# A Minibinder for a Helical Face of an Absicoccus Phage Protein

The site poses a mixed chemical problem. The target, a phage protein from Absicoccus (possibly one domain of it), offers a helical surface where oily side chains (Ile43, Leu46, Ala47, Ile50, Met108, Leu111, Met112, Ile115) lie among polar and charged ones (Tyr44, Asp51, Asp96, Asn118, Gln119). A binder must cover the oily patch without leaving the charged groups unanswered.

Target sequence: MNTMQLEINGKEYTFKASIAFMRDLNKKVKEKANDRDVDVGMIYSLAGVIDRDIEALIDVLYAMNINFTPRIKKETLESYIEDCEDIDGLFDEVTDFLSKANVSKAKMKQLMDAIKKNQKGTK

The starting binder is a 64-residue minibinder.

Starting binder sequence: MILTFEEFAKANGSGYSERAIVALYKVYLYFAKKNGEITDEEFEEFIEEMKENADRVLEALKKQ

In silico complex, binder last:
């Protein structure tokens, strides 16, 4: 079971890059931009946390808790992040967790393989 | 060898939105760093190169 935990205000919260998480991200994108943009929710989430984007971090963590008890309030998560002493460490942990998640591994491998194929095709 | 943003966007950008192309390049660089192909310093250099050239490169792709 691939989960991560954070202790926030004395409570332990559980997070997972689950199918429910992916569904929530895709709902926010609303519509397919074109055939290649269909699965961009994960790409945008990963790119956002790579960028150290605070709003991306909040949105990712909030969405990853969606089916777990206790449910975190978004305001509680925001306050935790505002007061976090090692914010870079938190970004690194979340980025690494997302990059290794089962729901993202196959898609990332497809993208990286396609990029390498295009490089070979040009040379 | 690690592609610049312009090389990456020309080779892989067709069919993606501008936002998606930028996001994909960041992920590409992240995995290159994790795999040891570039250092942390090189990662930041590629990010800055992308930022300096993004508007020009993305505009050129619209005209294809």
């Amino acid at each position: 079971m691939n989960t991560m935990q954070l202790e926030i205000n004395g409570k332990e919260y559980t997070f997972k890059a689950s199918i429910a998480f992916m569904r929530d991200l895709n709902k926010k994108v609303k519509e397919k931009a074109n055939d290649r943009d269909v699965d961009v929710g994960m790409i945008y989430s990963l790119a956002g946390v790579i960028d150290r984007d605070i709003e991306a971090l909040i949105d990712v963590l909030y969405a990853m808790n969606i089916n777990f008890t206790p449910r975190i309030k978004k305001e509680t998560l925001e306050s935790y992040i505002e007061d976090c002493e090692d914010i870079d460490g938190l970004f690194d942990e979340v980025t690494d967790f997302l990059s290794k998640a089962n729901v993202s591994k196959a898609k990332m491998k497809q993208l990286m393989d396609a990029i390498k194929k295009n490089q070979k095709g040009t040379k | 060898m690690i592609l610049t943003f312009e090389e990456f966007a020309k080779a892989n950008g067709s069919g993606y939105s501008e936002r998606a192309i930028v996001a994909l390049y960041k992920v590409y660089l992240y995995f290159a760093k994790k795999n040891g192909e570039i250092t942390d310093e090189e990662f930041e250099e590629f990010i800055e190169e992308m930022k300096e050239n993004a508007d020009r490169v993305l505009e050129a792709l619209k005209k294809q």

Its helix 2 did most of the work. Val27, Tyr28, Tyr30 and Phe31 covered oily target residues, while Lys26 and Lys34 formed salt bridges with the target's Asp51 and Asp96. Helix 1 and the loops reached the target's Ile115, Asn118 and Gln119. Structures and outcomes here were all computed, not measured, and real binding may differ.

1. The first variant carried the mutations G15L, in a binder loop, and K26Y, in helix 2. Predicted binding was about unchanged, so the starting design stayed the current lead. Lys26 had packed on the target's Ala47 and Asp51 and paired its charge with Asp51. Tyr26 kept the packing and replaced the salt bridge with a hydrogen bond to Asp51, which may be why little was lost. Residue 15 only grazed the target before and after.

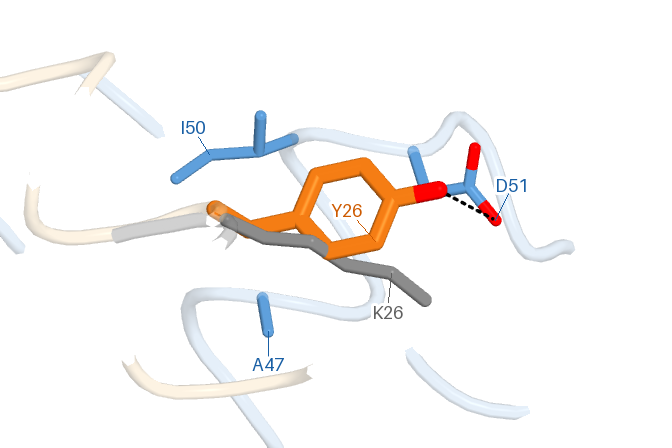
Close-up of K26Y, with the old side chain in gray, the new one in orange and the target's Ala47, Ile50 and Asp51 in blue. These views use one predicted model apiece and draw its polar contacts as dashes; only those that persist from model to model count as bonds in the text.

2. The next variant combined L3Y and G15D, both in binder loops. By the score it was level with the current lead, which stayed in place. Leu3 had packed on the target's Gln119; Tyr3 did the same and added a hydrogen bond to it. Elsewhere, the binder's Asn12 lost its hydrogen bond to the target's Asn118, so the gain may have been offset. Asp15 made only slight contact.

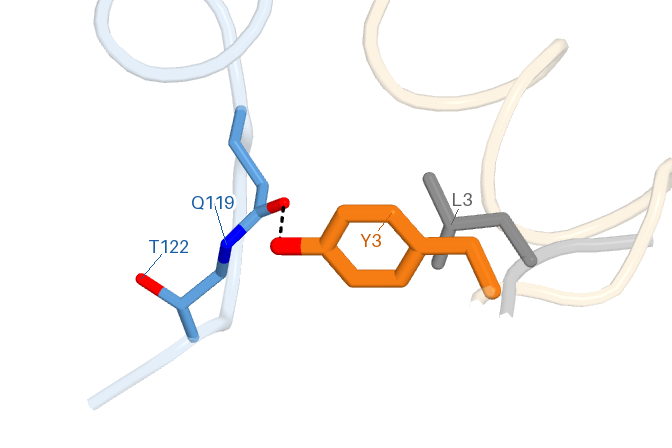
Close-up of L3Y beside the target's Gln119 and Thr122.

3. This variant held a single mutation, S17K, in the loop before helix 2. Predicted affinity was essentially the same, and the current lead did not change. Ser17 had lightly touched the target's Tyr44; Lys17 lightly touched Glu31 instead. Opposite charges could favor that approach, but the contact was too slight to expect much from it.

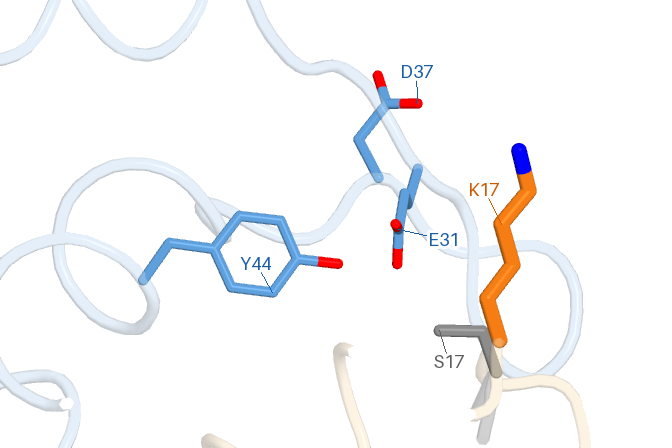
Close-up of S17K, with the target's Glu31, Asp37 and Tyr44.

4. Two aromatic residues were replaced together: Y16K in the loop and F31Q in helix 2. The variant was predicted to bind far more weakly and was dropped. In the current lead, Phe31 packed on the target's Ser99 and Met108, while Tyr16 made slight contact with Arg36 and Leu111. The model gave no reliable placement for the variant, so there were no new contacts to read. A polar amide is a poor substitute for a ring against Met108, but the two mutations were not separated.

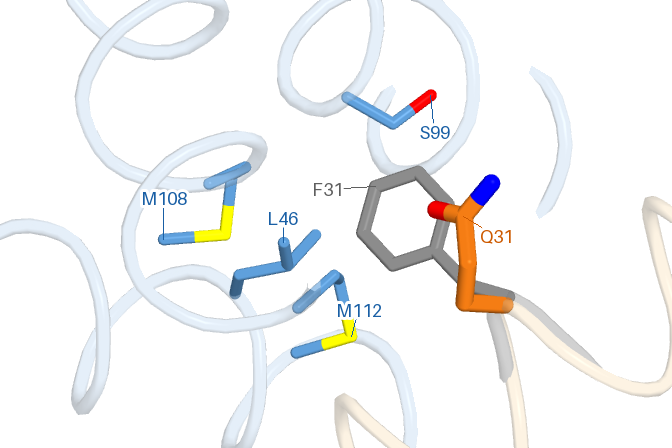
Close-up of F31Q, with the variant laid onto the earlier design's pose and the target's Leu46, Ser99, Met108 and Met112 shown.

5. Helix 2 was changed at two places, L24A and Y30F. This variant was predicted to bind more tightly, and both mutations were carried into the new current lead. Ala24 gave up Leu24's packing on the target's Ile43, keeping only light contacts. Phe30 still packed on Ile50 and Thr95 and now reached Ser99 too. Losing the hydroxyl makes residue 30 less polar, which may suit Ile50, though the pair was tested only together.

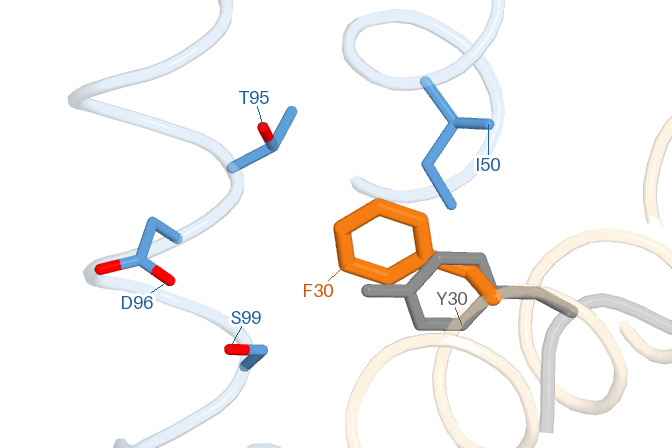
Close-up of Y30F, with the target's Ile50, Thr95, Asp96 and Ser99.

6. The next variant paired A24L, restoring the original leucine, with F31T. Predicted binding was greatly reduced, and the current lead stayed. Phe31 had by now packed on the target's Ser99, Ser104, Lys105 and Met108. No trustworthy pose came back for the variant. Threonine is much smaller than phenylalanine and has no ring to cover that surface, a likely but unisolated cause.

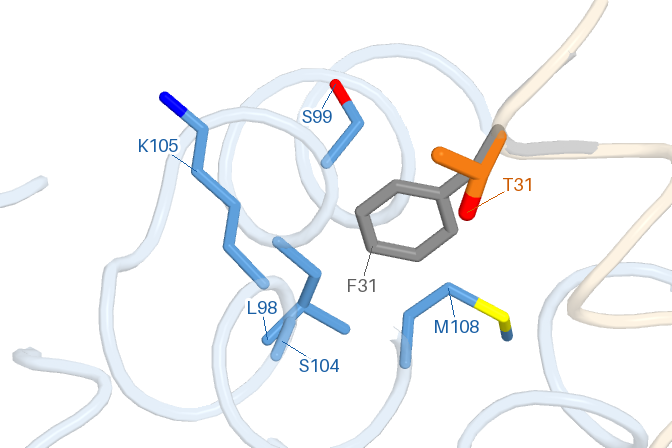
Close-up of F31T, with the variant laid onto the earlier design's pose and the target's Leu98, Ser99, Ser104, Lys105 and Met108 shown.

7. Here F8D, in helix 1, was joined by R19K, in helix 2. The variant was inferior by the score and was not kept. Phe8 had packed on the target's Ile115, whereas Asp8 held no lasting contact; a short, charged side chain is a poor match for isoleucine. Lys19 still packed on Tyr44, as Arg19 had. The whole binder also shifted, losing Ala11's contacts with Ile115 and Asn118, so the result cannot be pinned on one residue.

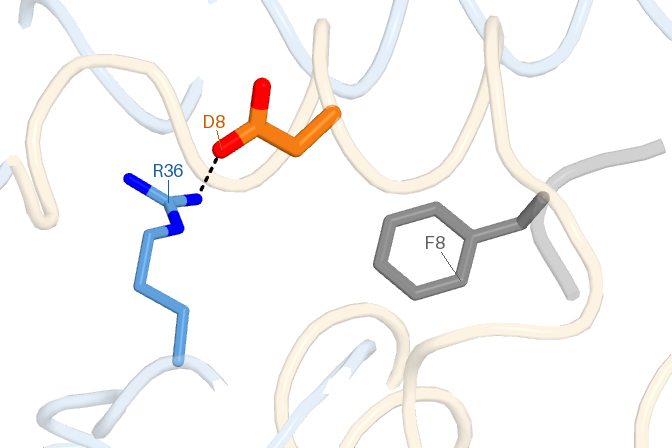
Close-up of F8D, with the old binder laid onto the new pose and the target's Arg36 shown.

8. Two helix 2 side chains were trimmed, A20G and F30V. Predicted affinity was far lower, leaving the current lead untouched. Gly20 kept its backbone hydrogen bond to the target's Tyr44 but lost the packing that Ala20 had made there. Val30 still met Ile50 and Thr95 but no longer Ser99. Valine is smaller than phenylalanine and covers less surface, which may have contributed alongside the change at 20.

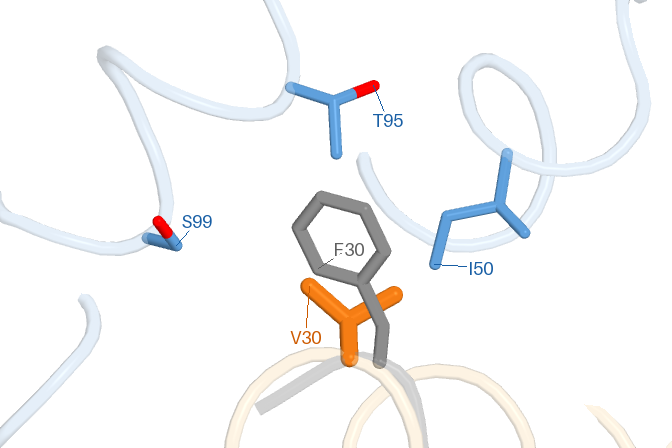
Close-up of F30V, with the target's Ile50, Thr95 and Ser99.

9. This variant enlarged helix 1 with A11F and changed helix 2 with R19Y. It was predicted to bind more weakly, and neither mutation was kept. Ala11 had packed on the target's Ile115 and Gln119. Phe11 left Ile115 and lay on Asn118, Gln119 and Thr122, while the backbone hydrogen bond to Asn118 survived. A large oily ring over mostly polar residues is a plausible weakness. Tyr19 still packed on Tyr44.

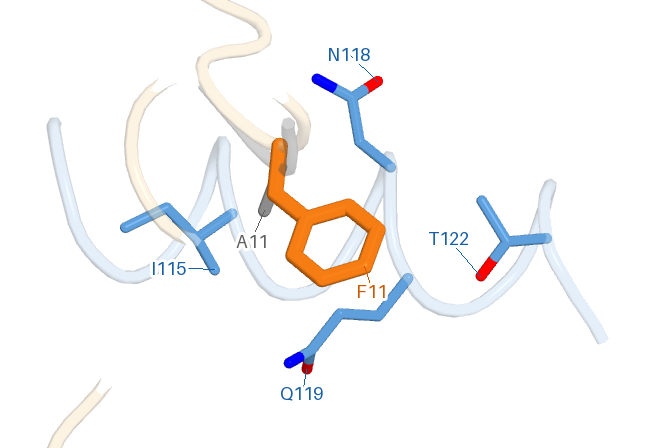
Close-up of A11F, with the target's Ile115, Asn118, Gln119 and Thr122.

10. The same helix 1 position was changed again, with A11S, alongside F30I in helix 2. The variant ranked below the current lead, which remained. Ser11 kept Ile115 and the backbone hydrogen bond to Asn118 but lost Gln119. Ile30 held Ile50 and Thr95 but, like valine before it, lost Ser99. The binder's Lys34 also came near the target's Lys100, a like-charge approach that may have added to the cost.

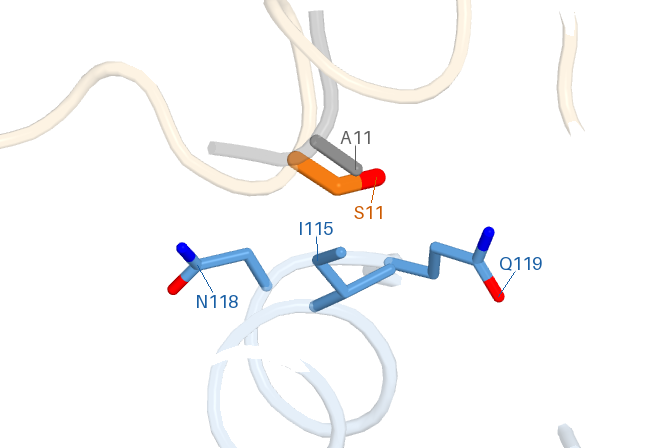
Close-up of A11S, with the target's Ile115, Asn118 and Gln119.

11. A11V was combined with V27P, in the middle of helix 2. Predicted binding fell sharply, and the current lead was retained. Val27 had packed on the target's Ile43, Leu46, Ala47 and Met108, at the heart of the oily patch. The variant had no dependable pose. Proline tends to disrupt helices, so V27P is the likelier cause, though A11V was never tested apart from it.

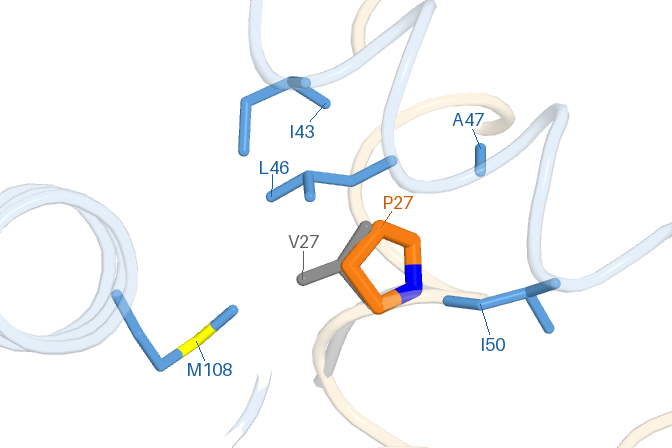
Close-up of V27P, with the variant laid onto the earlier design's pose and the target's Ile43, Leu46, Ala47, Ile50 and Met108 shown.

12. This variant joined A11G, in helix 1, to S14N, in the following loop. It was superior by the score, and both mutations entered the new current lead. Gly11 lost the packing on the target's Ile115 and Gln119 but kept its backbone hydrogen bond to Asn118. Asn14 and its neighbor Gly13 both gained backbone hydrogen bonds to the target's Asn34. These new bonds may have outweighed the lost packing; the two mutations' shares are unknown.

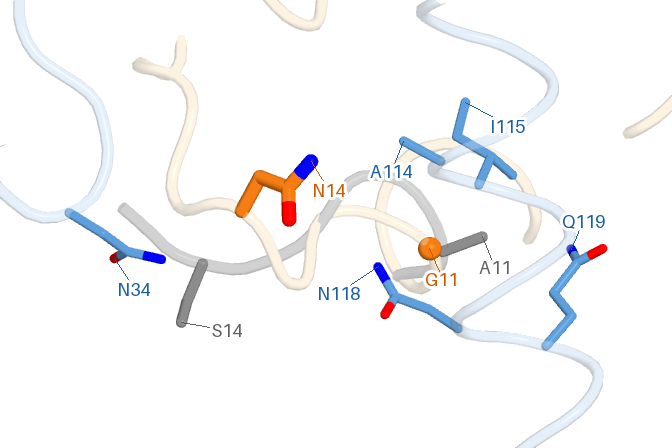
Close-up of A11G and S14N, with the target's Asn34, Ala114, Ile115, Asn118 and Gln119.

13. Two contact residues became purely oily or nearly so: Y16M in the loop and K26L in helix 2. The variant was predicted to bind much more weakly, so the current lead held. Tyr16 had packed on the target's Ala33, Val38, Val40 and Leu111, and Lys26 on Ala47 and Asp51, with a salt bridge to Asp51. The variant's pose was unreliable. Leucine cannot answer Asp51's charge, a probable part of the loss, but Y16M may have mattered too.

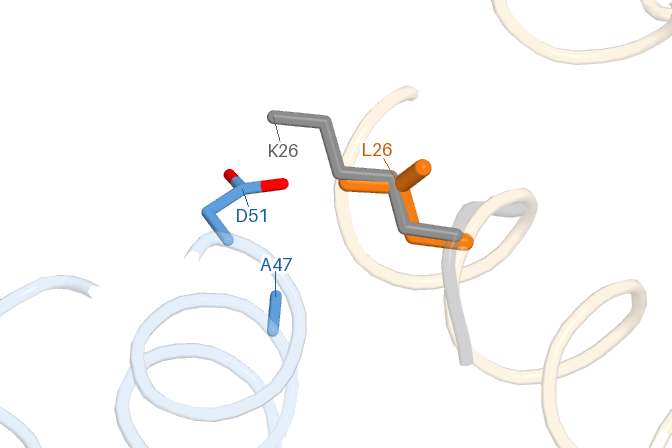
Close-up of K26L, with the variant laid onto the earlier design's pose and the target's Ala47 and Asp51 shown.

14. The loop was altered twice, with N14Q and Y16L. Predicted affinity hardly moved, and the current lead was kept. Gln14 preserved the backbone hydrogen bond to the target's Asn34, though Gly13 lost its own. Leu16 touched the same four target residues as Tyr16, only more lightly. New packing of the binder's Leu3 and Asn12 on Ile115 may have made up the difference.

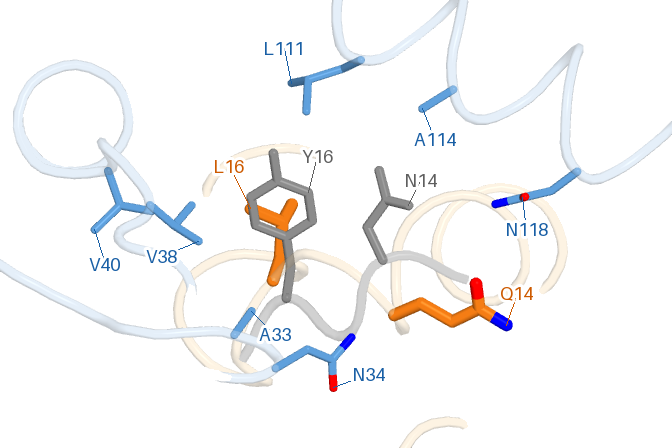
Close-up of Y16L and N14Q, with the target's Ala33, Asn34, Val38, Val40, Leu111, Ala114 and Asn118.

15. N14S, in the loop, came with A23M, in helix 2. Predicted binding was reduced, and the variant was set aside. Met23 kept Ala23's packing on the target's Tyr44 and extended it to Ala47. Around the loop, however, Ser14 and Gly13 both lost their backbone hydrogen bonds to Asn34, and Ser17 lost its hydrogen bond to Tyr44. Those losses may outweigh methionine's extra reach.

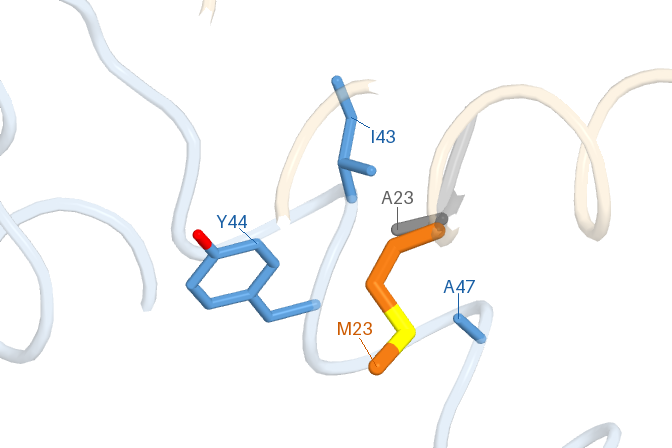
Close-up of A23M, with the target's Ile43, Tyr44 and Ala47.

16. The next variant combined L3A, near the start of the chain, with A20D, in helix 2. It was far inferior by the score, and the current lead stood. Leu3 had only brushed the target's Met112, Ile115 and Gln119, while Ala20 packed on Tyr44 and made a backbone hydrogen bond to it. The model could not place the variant with confidence. Asp20 would bring a negative charge to a snug spot near the target's Glu31, a possible reason.

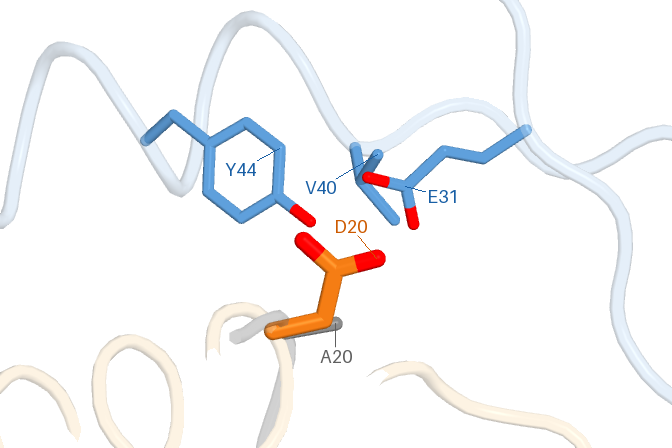
Close-up of A20D, with the variant laid onto the earlier design's pose and the target's Glu31, Val40 and Tyr44 shown.

17. A single mutation followed, N12L, in helix 1. The variant was predicted to bind more tightly and became the current lead, with Leu12 carried forward. Because nothing else changed, the improvement belongs to this mutation. Asn12 had barely met the target's Asn118; Leu12 packed on Leu111 and Ile115, oily against oily. The backbone hydrogen bonds from Gly13 and Asn14 to Asn34 disappeared, yet the predicted balance was still favorable.

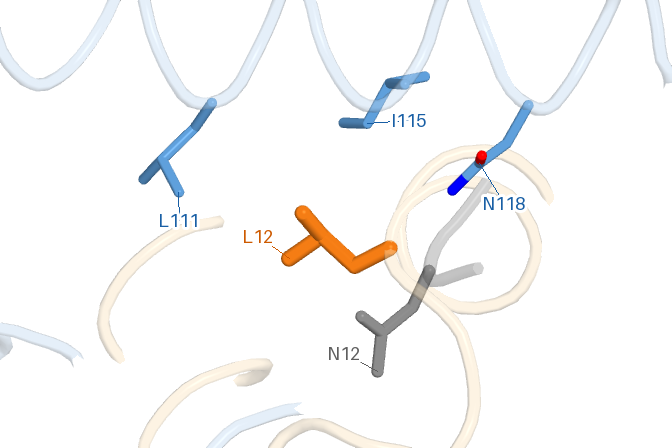
Close-up of N12L, with the target's Leu111, Ile115 and Asn118.

18. G15L returned, this time with A24L. Predicted binding was about the same, so the current lead stayed. Leu24 packed on the target's Ile43 and Leu111, where Ala24 had made only light contact. In exchange, Lys26 lost its packing on Ala47 and Val27 lost Ile43. Gains and losses may simply have canceled. Leu15 touched the target only lightly.

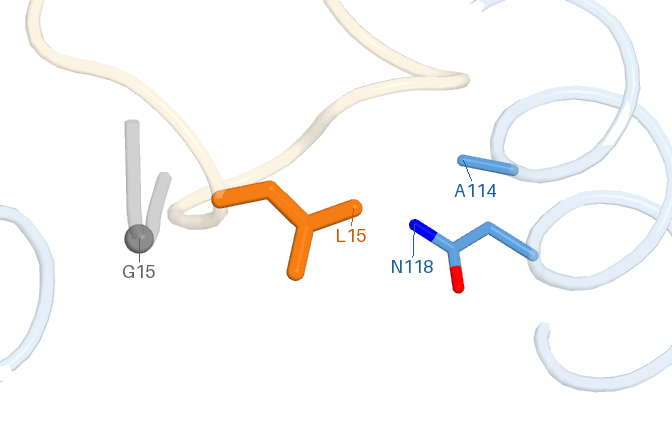
Close-up of G15L, with the old binder laid onto the new pose and the target's Ala114 and Asn118 shown.

19. G15L appeared once more, paired with F8E in helix 1. The variant scored on a par with the current lead and did not replace it. Glu8 still packed on the target's Ile115, perhaps because its chain is longer than aspartate's. Asn14 gained hydrogen bonds to Asn34 and Asn118, while Phe31 lost Lys105 and Val27 lost Ile43. The contacts point both ways.

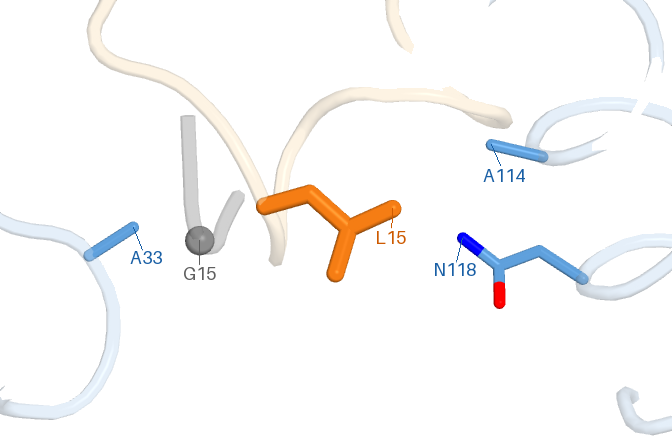
Close-up of G15L, with the old binder laid onto the new pose and the target's Ala33, Ala114 and Asn118 shown.

The best design overall was therefore the variant completed by N12L. It carries A11G, N12L, S14N, L24A and Y30F, and its predicted affinity is far higher than the starting binder's.

Final binder sequence: MILTFEEFAKGLGNGYSERAIVAAYKVYLFFAKKNGEITDEEFEEFIEEMKENADRVLEALKKQ

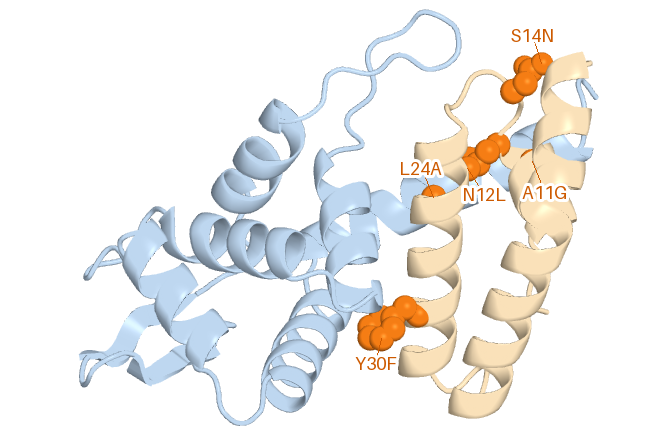
The whole final complex, with the target in pale blue, the binder in pale orange and the side chains that differ from the start as orange spheres.

What does this target want from a binder? The predictions favor a helix 2 that lays oily and aromatic side chains over the patch. Val27 sits at its center, against the target's Ile43, Leu46, Ala47 and Met108, and proline there is best avoided. Phe31 covers Met108 and its neighbors; both variants that replaced it with a smaller or polar residue fell far behind, though each carried a second mutation. At position 30, phenylalanine looks preferable to valine or isoleucine, with the same reservation.

Charge matters at the rim. Position 26 should offer Asp51 a partner: lysine does, and tyrosine was tolerated, while leucine appeared only in a much weaker pair. Lys34 faces Asp96 in the final design but was never varied. Position 20 seems to want a small residue against Tyr44, since glycine and aspartate both appeared in much weaker pairs.

In helix 1, leucine at position 12 is the clearest lesson, because it was tested alone: it meets Leu111 and Ile115. Position 11 did best as glycine, with its backbone bonded to Asn118, although that change came together with S14N. At position 8, aspartate came with a loss and glutamate did not, so phenylalanine is reasonable but not proven essential. Position 15 was tolerant, accepting leucine or aspartate with little predicted effect, so effort is better spent on the residues that cover the oily patch and answer its charged rim.